Designing a nanobody against a PadR domain

How can a binder satisfy a surface where charged and nonpolar groups sit side by side? Burying nonpolar groups is generally favorable, but a charge stripped of its water needs a new partner. That is the problem at this largely helical site on the transcription regulator PadR N-terminal domain-containing protein from a Candidatus Bathyarchaeota archaeon.

Target sequence: MPKPKGTCGATKMKIMAVIYTHQQLGKKCYGYNIWLCLKNNFYVYMNDSDIRNVYHHLNDLRNLGYIKKCPEMSDEVKQCYKITEEGTSLKPRYDPFLAILERCALD

Starting nanobody (VHH): QVQLVESGGGLVQSGDSLRLSCTASGRTSGLFLMGWYRQAPGKRRELVADINDGGKPNYADSVKGRFTISRDNTKDTVYLQMNSLKPEDTAVYYCNAFLPDVFGEYWGKGTQVTVSS

Predicted complex (target, then binder):
């Protein structure tokens, strides 16, 4: 289900947590990794078709200024994401999800 | 970019079958989902079926048991076998493809399917 523009719900905060976790581990964070992390850790009922919703959330977060595309880094076709300084200010909101993701990131 | 070309639409009678195909070309590396949406006049575009790169399909309830989606990854082509067609299946059918690595979503121009009684 799409969320209204300008709204930062729980799914957006989980996405922020995924991106933050990759950054702390020095790993590039691509949309596919974000989708897998969401599916495996938060949304056991998410099906493959729901990946499009992750795309819409990422676009919303970028338009709100909380994430940006990596300056280059993608090899040819891959796009990775980074949290902006503005997005860092949201950490108290995505902080609760980080403990869950740290266990997943060790997989 | 990715281009999608559909074929196989047409006019048929209730109870008939049709087979749609859609071929993706261009930068198709990482093509995860391919599938079909449809839109009847005055209605919203709705998912009919999609299939991932491992061959796992997903169907709308209204077509389960009548439609079968399949995919040939060597040709980047998706097929929709539509059996037991009903007048309610009349719509423009749009091919859709999703490439998560670049967050690219692509649409074909659509092919008309018309089912008369």

Numbering runs sequentially along each chain, without an antibody scheme. All structures and outcomes here are computed from models of the interface, not measured.

Initially, the binder's CDR1 and CDR2 loops meet the target around D48, S49 and R52, while CDR3 reaches across I51, R52 and Y55 to the loop at V77 to Q79. Each round mutates the reference, meaning the best design so far, and is compared with it. Mutated positions always belong to the binder.

1. What does F to L at position 98 do, given that this CDR3 ring rests against target I51, R52 and Y55? Result: The mutation is predicted to impair binding, and the starting design remains the reference. No reliable binding arrangement emerges. Leucine may be a poor substitute for a broad, flat ring.

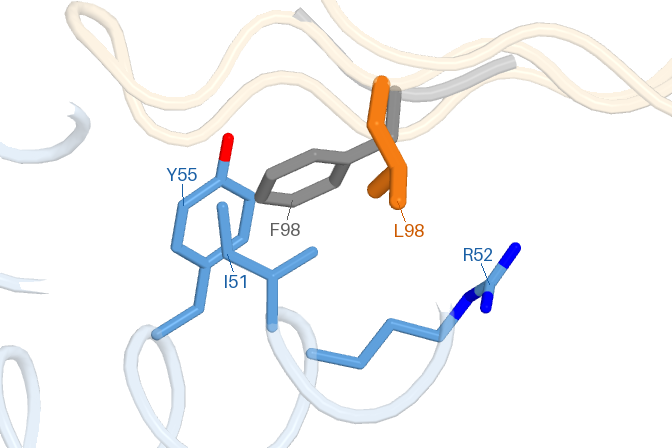
F to L at position 98, with the old side chain gray, the new one orange, and target I51, R52 and Y55 blue. These views use one predicted model apiece and draw its polar contacts as dashes; the text counts only contacts that most of the models share.

2. In CDR3, F103 touches target G31, V54, Y55 and L58 and has a backbone hydrogen bond to Y55. How does F to Y at position 103 fare? Result: It is predicted to be harmless but offers no gain, so it is not kept. Tyrosine retains only the packing against Y55, and the contacts do not explain why the outcome holds level.

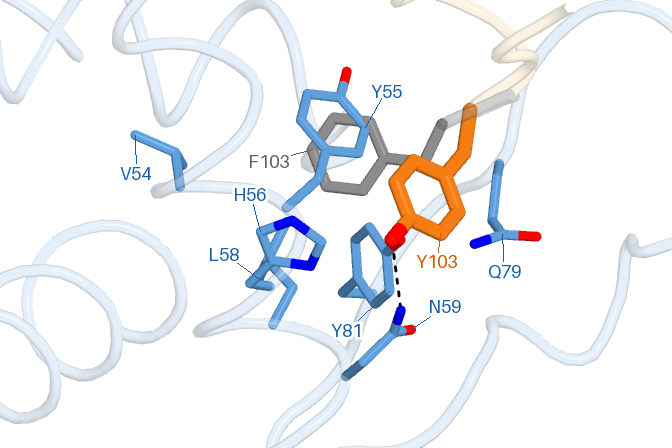
F to Y at position 103, with target residues including V54, Y55 and L58.

3. What follows from F to Y at position 98, which adds a hydroxyl to the ring lying against target I51, R52 and Y55? Result: The variant underperforms in silico and is dropped. Its placement is uncertain. The hydroxyl may lack room or a hydrogen-bond partner.

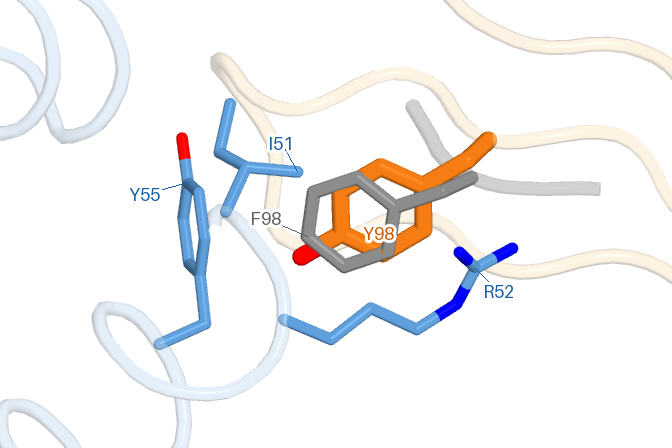
F to Y at position 98, beside target I51, R52 and Y55.

4. In CDR2, N52 hydrogen-bonds to target D48. What is the effect of N to D at position 52? Result: The prediction comes out about level, and the reference stands. The binder shifts, and D52 forms a salt bridge with target R52. Binder L33 trades target D48 for R52, Y37 leaves R52 to hydrogen-bond with target N59, F32 loses D48, and binder R45 gains a backbone hydrogen bond to target N63. Gains and losses plausibly cancel.

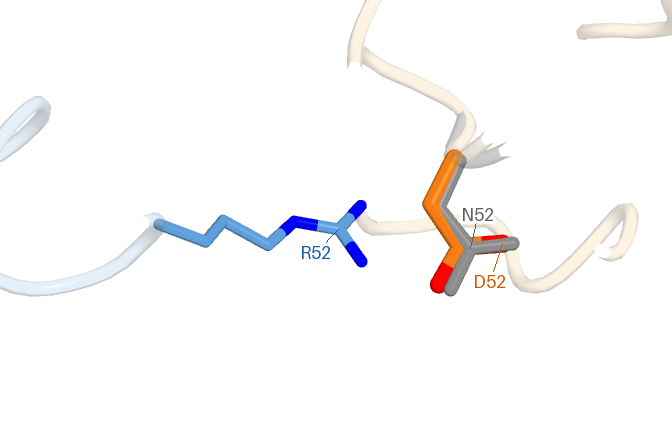
N to D at position 52 near target R52, with the old binder laid onto the new pose.

5. In CDR1, L33 leans on target D48. What happens with L to F at position 33? Result: This mutation is predicted to be harmful and is discarded. The binder finds no dependable fit, perhaps because the ring crowds the target helix.

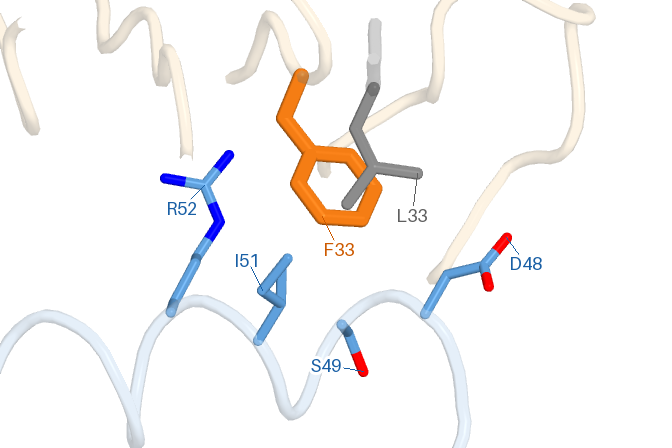
L to F at position 33, with target D48, S49, I51 and R52.

6. How does N to T at position 52 fare, replacing the amide that hydrogen-bonds to target D48? Result: It comes out behind in the prediction, so N52 stays. The complex is poorly defined. Branched threonine may not present a polar group as the similarly shaped asparagine and aspartate can.

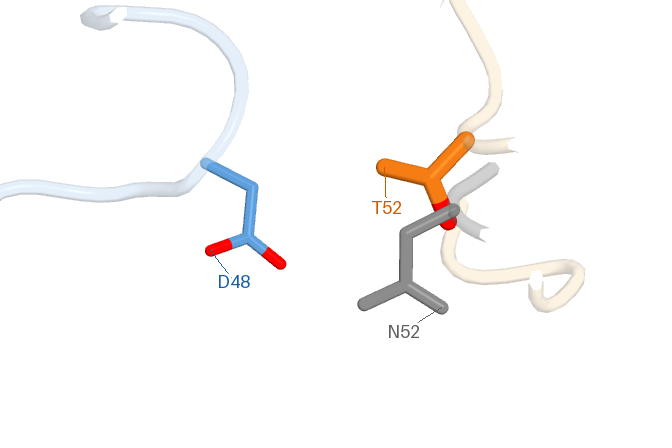
N to T at position 52, beside target D48.

7. In CDR3, P100 contacts target Y32 and I51, while F103 meets target G31, V54, Y55 and L58. What comes of pairing P to H at position 100 with F to L at position 103? Result: The pair is predicted to impair binding, and neither is kept. The new contacts are unclear. A polar ring at 100 or a smaller side chain at 103 could disturb nonpolar packing, but their effects cannot be separated.

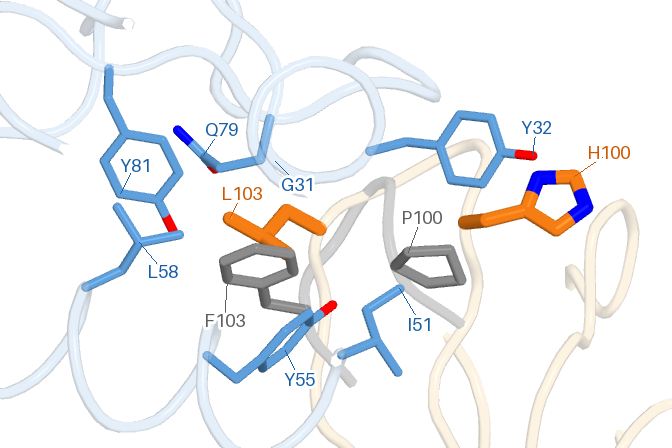
P to H at position 100 and F to L at position 103, with target residues including Y32, I51, Y55 and L58.

8. In CDR2, D50 hydrogen-bonds to target S49 and forms a salt bridge with target R52. What does D to G at position 50 do? Result: Glycine underperforms in silico, and D50 is retained. No trustworthy arrangement appears, probably because glycine has no side chain to offer either partner.

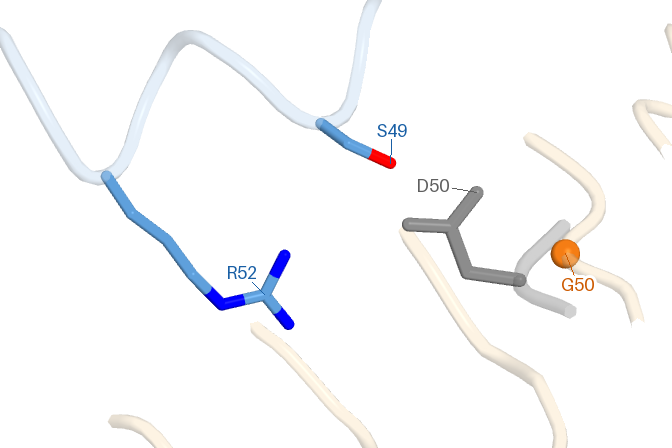
D to G at position 50, with target S49 and R52.

9. In CDR2, K56 only grazes target D48. What if its charge is reversed by K to D at position 56? Result: The reversal is predicted to be harmful and is set aside. The binder's position is unresolved, though repulsion between the new aspartate and target D48 is a plausible cause.

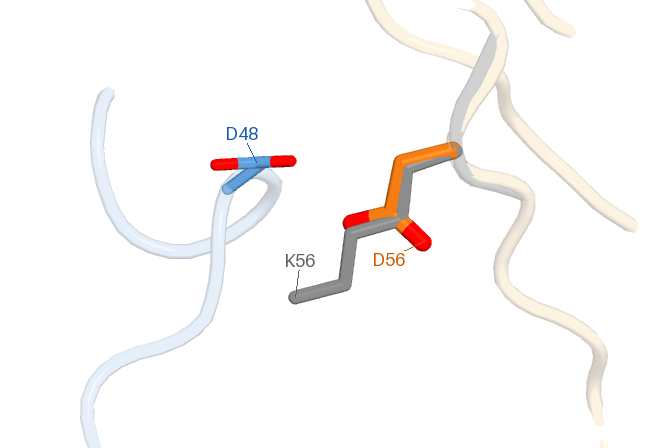
K to D at position 56 near target D48, with the variant laid onto the earlier design's pose.

10. Binder F98 lies against target I51, R52 and Y55, and its CDR3 neighbor V102 against target V77. How do F to L at position 98 and V to I at position 102 fare together? Result: They come out behind in the prediction and are dropped. The model gives no clear fit. Leucine at 98 is unfavorable alone and could account for this, leaving isoleucine's effect unknown.

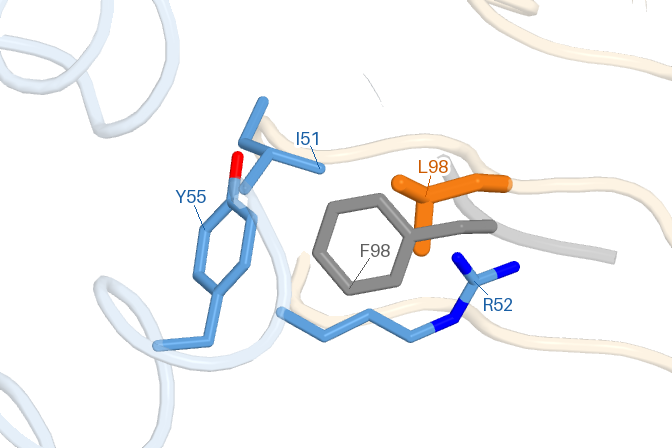
F to L at position 98, with target I51, R52 and Y55.

11. What happens when F to Q at position 98 puts an amide in place of the ring touching target I51, R52 and Y55? Result: Glutamine is predicted to impair binding, leaving the reference unchanged. Its contacts cannot be assigned reliably. A flexible polar chain probably covers I51 and Y55 poorly.

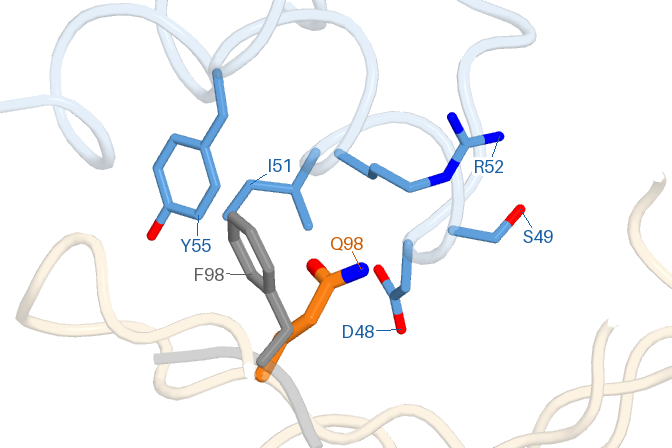
F to Q at position 98, among target D48, S49, I51, R52 and Y55.

12. In CDR3, N96 hydrogen-bonds to target R52. What follows from N to R at position 96? Result: The variant underperforms in silico and is not adopted. It has no settled orientation on the target. A long, positive side chain may both crowd and repel R52.

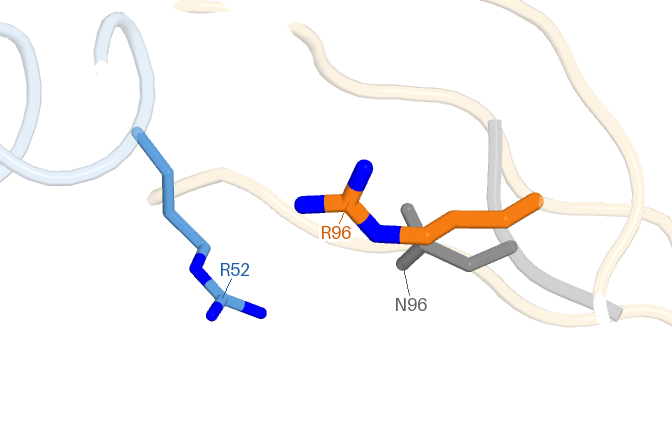
N to R at position 96, beside target R52.

13. What does F to R at position 98 do, placing a charge where the ring meets target I51, R52 and Y55? Result: Arginine is predicted to be harmful, so F98 stays. The geometry is uncertain, but lost ring packing and repulsion from R52 could both contribute.

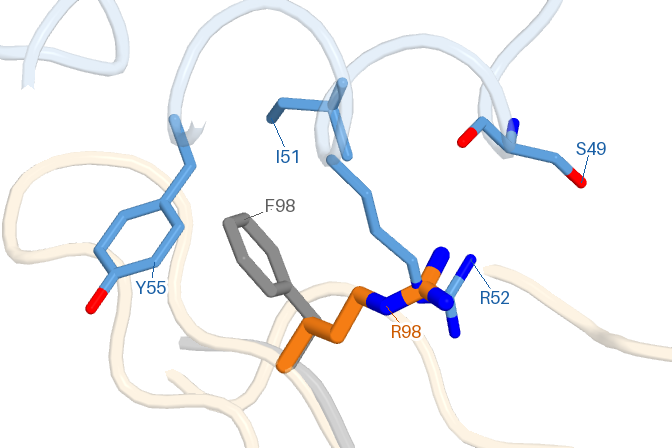
F to R at position 98 near target S49, I51, R52 and Y55, with the variant laid onto the earlier design's pose.

14. How does F to V at position 98 fare, offering a small nonpolar group to the ring's partners, target I51, R52 and Y55? Result: Valine comes out behind in the prediction and is discarded. No convincing complex forms in the model. Taken with the other replacements, this suggests that the position depends on phenylalanine's size, flatness and nonpolar edge together.

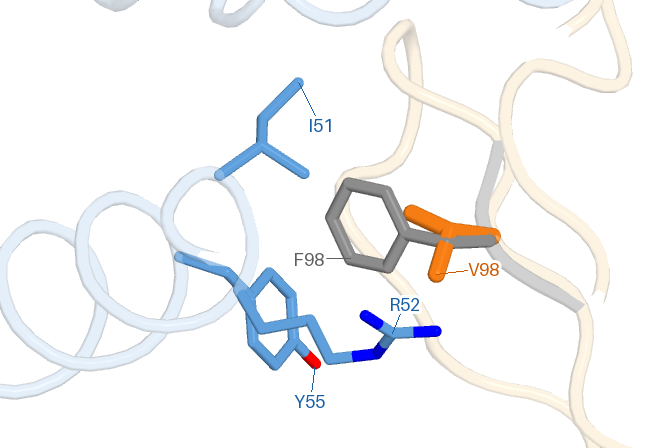
F to V at position 98 near target I51, R52 and Y55, with the variant laid onto the earlier design's pose.

15. In CDR2, N58 hydrogen-bonds to target S49. What is the effect of N to V at position 58? Result: The mutation is predicted to improve binding, and this variant becomes the reference. Valine gives up the hydrogen bond and only brushes target N47 and S49. Binder L33 and N96 gain packing against target R52, as does F103 against target Y32. Meanwhile F98 loses contact with target R52, P100 with target I51, and D101 with target K78. Valine's own contacts do not explain the benefit, which may come from this wider resettling.

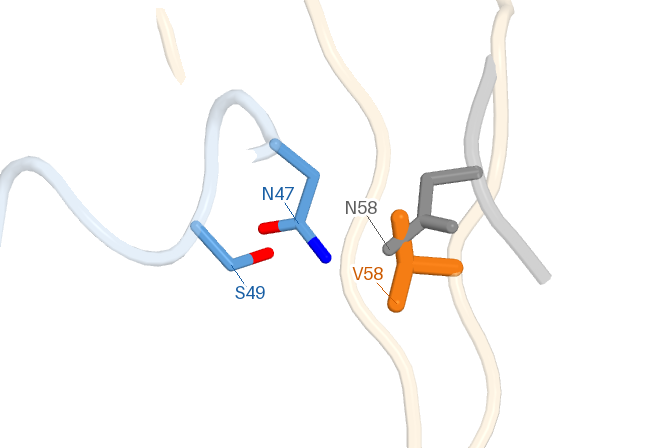
N to V at position 58, with target N47 and S49.

16. In the reference's CDR3, V102 touches target V77, and their backbones share a hydrogen bond. Binder E105 forms a salt bridge with target R52, rests on Y55 and hydrogen-bonds to H56. What comes of V to L at position 102 with E to T at position 105? Result: The pair comes out far behind in the prediction, and neither is kept. The binder cannot be placed reliably. Short, neutral threonine cannot replace the salt bridge, a likely cost, but leucine might also disturb the backbone pairing.

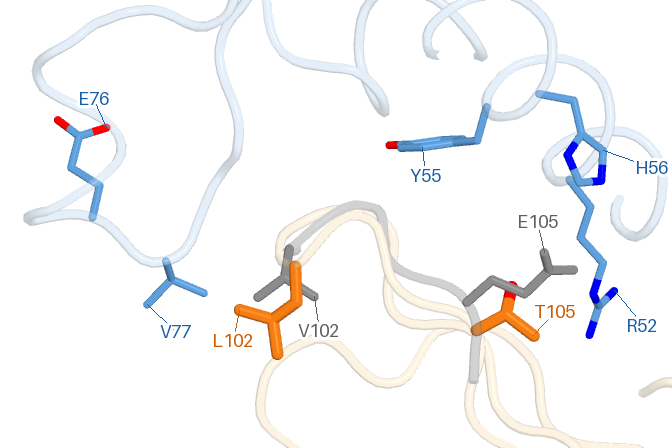
V to L at position 102 and E to T at position 105, with target R52, Y55, H56, E76 and V77.

17. In the reference, P100 of CDR3 sits against target Y32. What happens with P to I at position 100? Result: The variant outperforms the reference in silico by a large margin and replaces it, carrying V58 along. Isoleucine still meets Y32, while binder F32, F98 and D101 regain packing against target I51, R52 and K78, respectively. Removing proline's backbone constraint may let the loop seat better while keeping a nonpolar group against Y32.

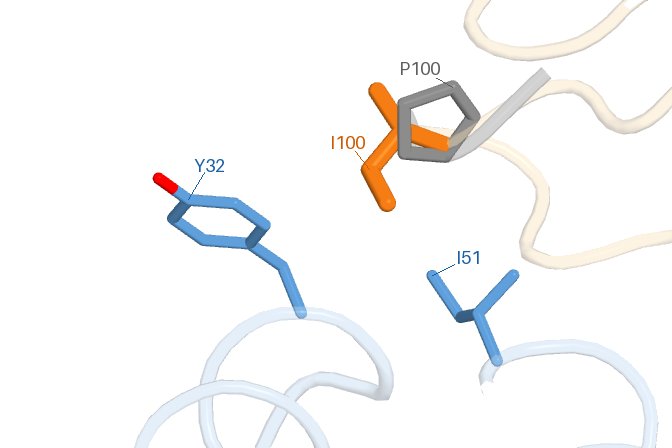
P to I at position 100, with target Y32 and I51.

18. In CDR2, V58 makes only glancing contact with target S49, as does G104 of CDR3 with target Y55. How do V to S at position 58 and G to E at position 104 fare together? Result: The pair is predicted to be helpful, and both join I100 in the reference. Serine remains at the fringe of S49, whereas glutamate lies against Y55 and hydrogen-bonds to it. Binder F98 loses its contact with target R52. The new interactions suggest a role for glutamate, but neither mutation is tested alone, so the credit belongs to the pair.

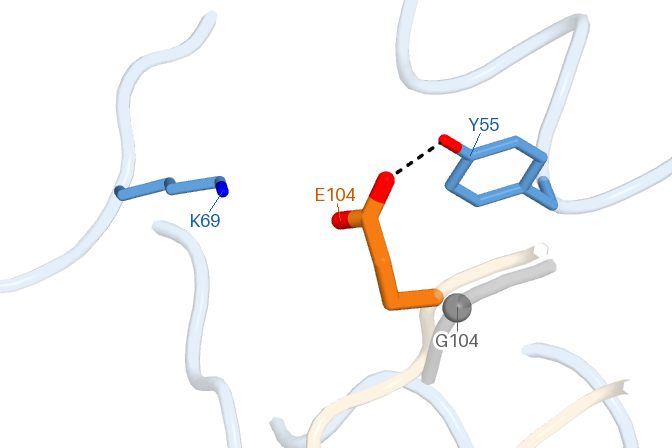
G to E at position 104, with target Y55 and K69.

The best design overall is that of round 18, which comes out far ahead of the start in the prediction and has a confidently modelled interface. It carries N to S at position 58, P to I at position 100 and G to E at position 104.

Final sequence: QVQLVESGGGLVQSGDSLRLSCTASGRTSGLFLMGWYRQAPGKRRELVADINDGGKPSYADSVKGRFTISRDNTKDTVYLQMNSLKPEDTAVYYCNAFLIDVFEEYWGKGTQVTVSS

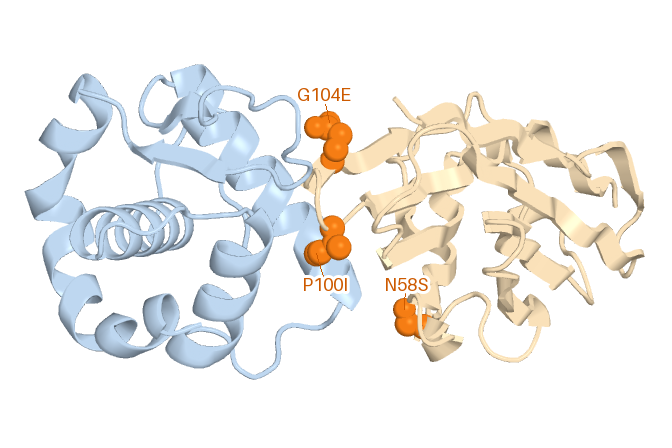
The whole final complex, with the target pale blue, the binder pale orange and the side chains that differ from the start as orange spheres.

What does this target want from a binder? The predictions favor nonpolar CDR3 side chains over target Y32, I51 and Y55: phenylalanine at 98, isoleucine rather than proline at 100, and an aromatic ring at 103, where tyrosine is tolerated. Around target R52, they favor keeping the binder's acidic D50 and E105 and its neutral hydrogen-bond partner N96. Binder F32, L33 and N52 cover target D48, while D101 and V102 hold the target loop from V77 to Q79. Position 58 appears not to need its hydrogen bond, and serine there is favored together with a glutamate at 104 that reaches target Y55.

The predictions argue against replacing F98, even with leucine or tyrosine, and against arginine at 96, glycine at 50, phenylalanine at 33, threonine at 52 or aspartate at 56. They also disfavor histidine at 100 paired with leucine at 103 and, most strongly, leucine at 102 paired with threonine at 105. Overall, they favor closely fitted nonpolar packing beside acidic and polar partners for the target's arginine.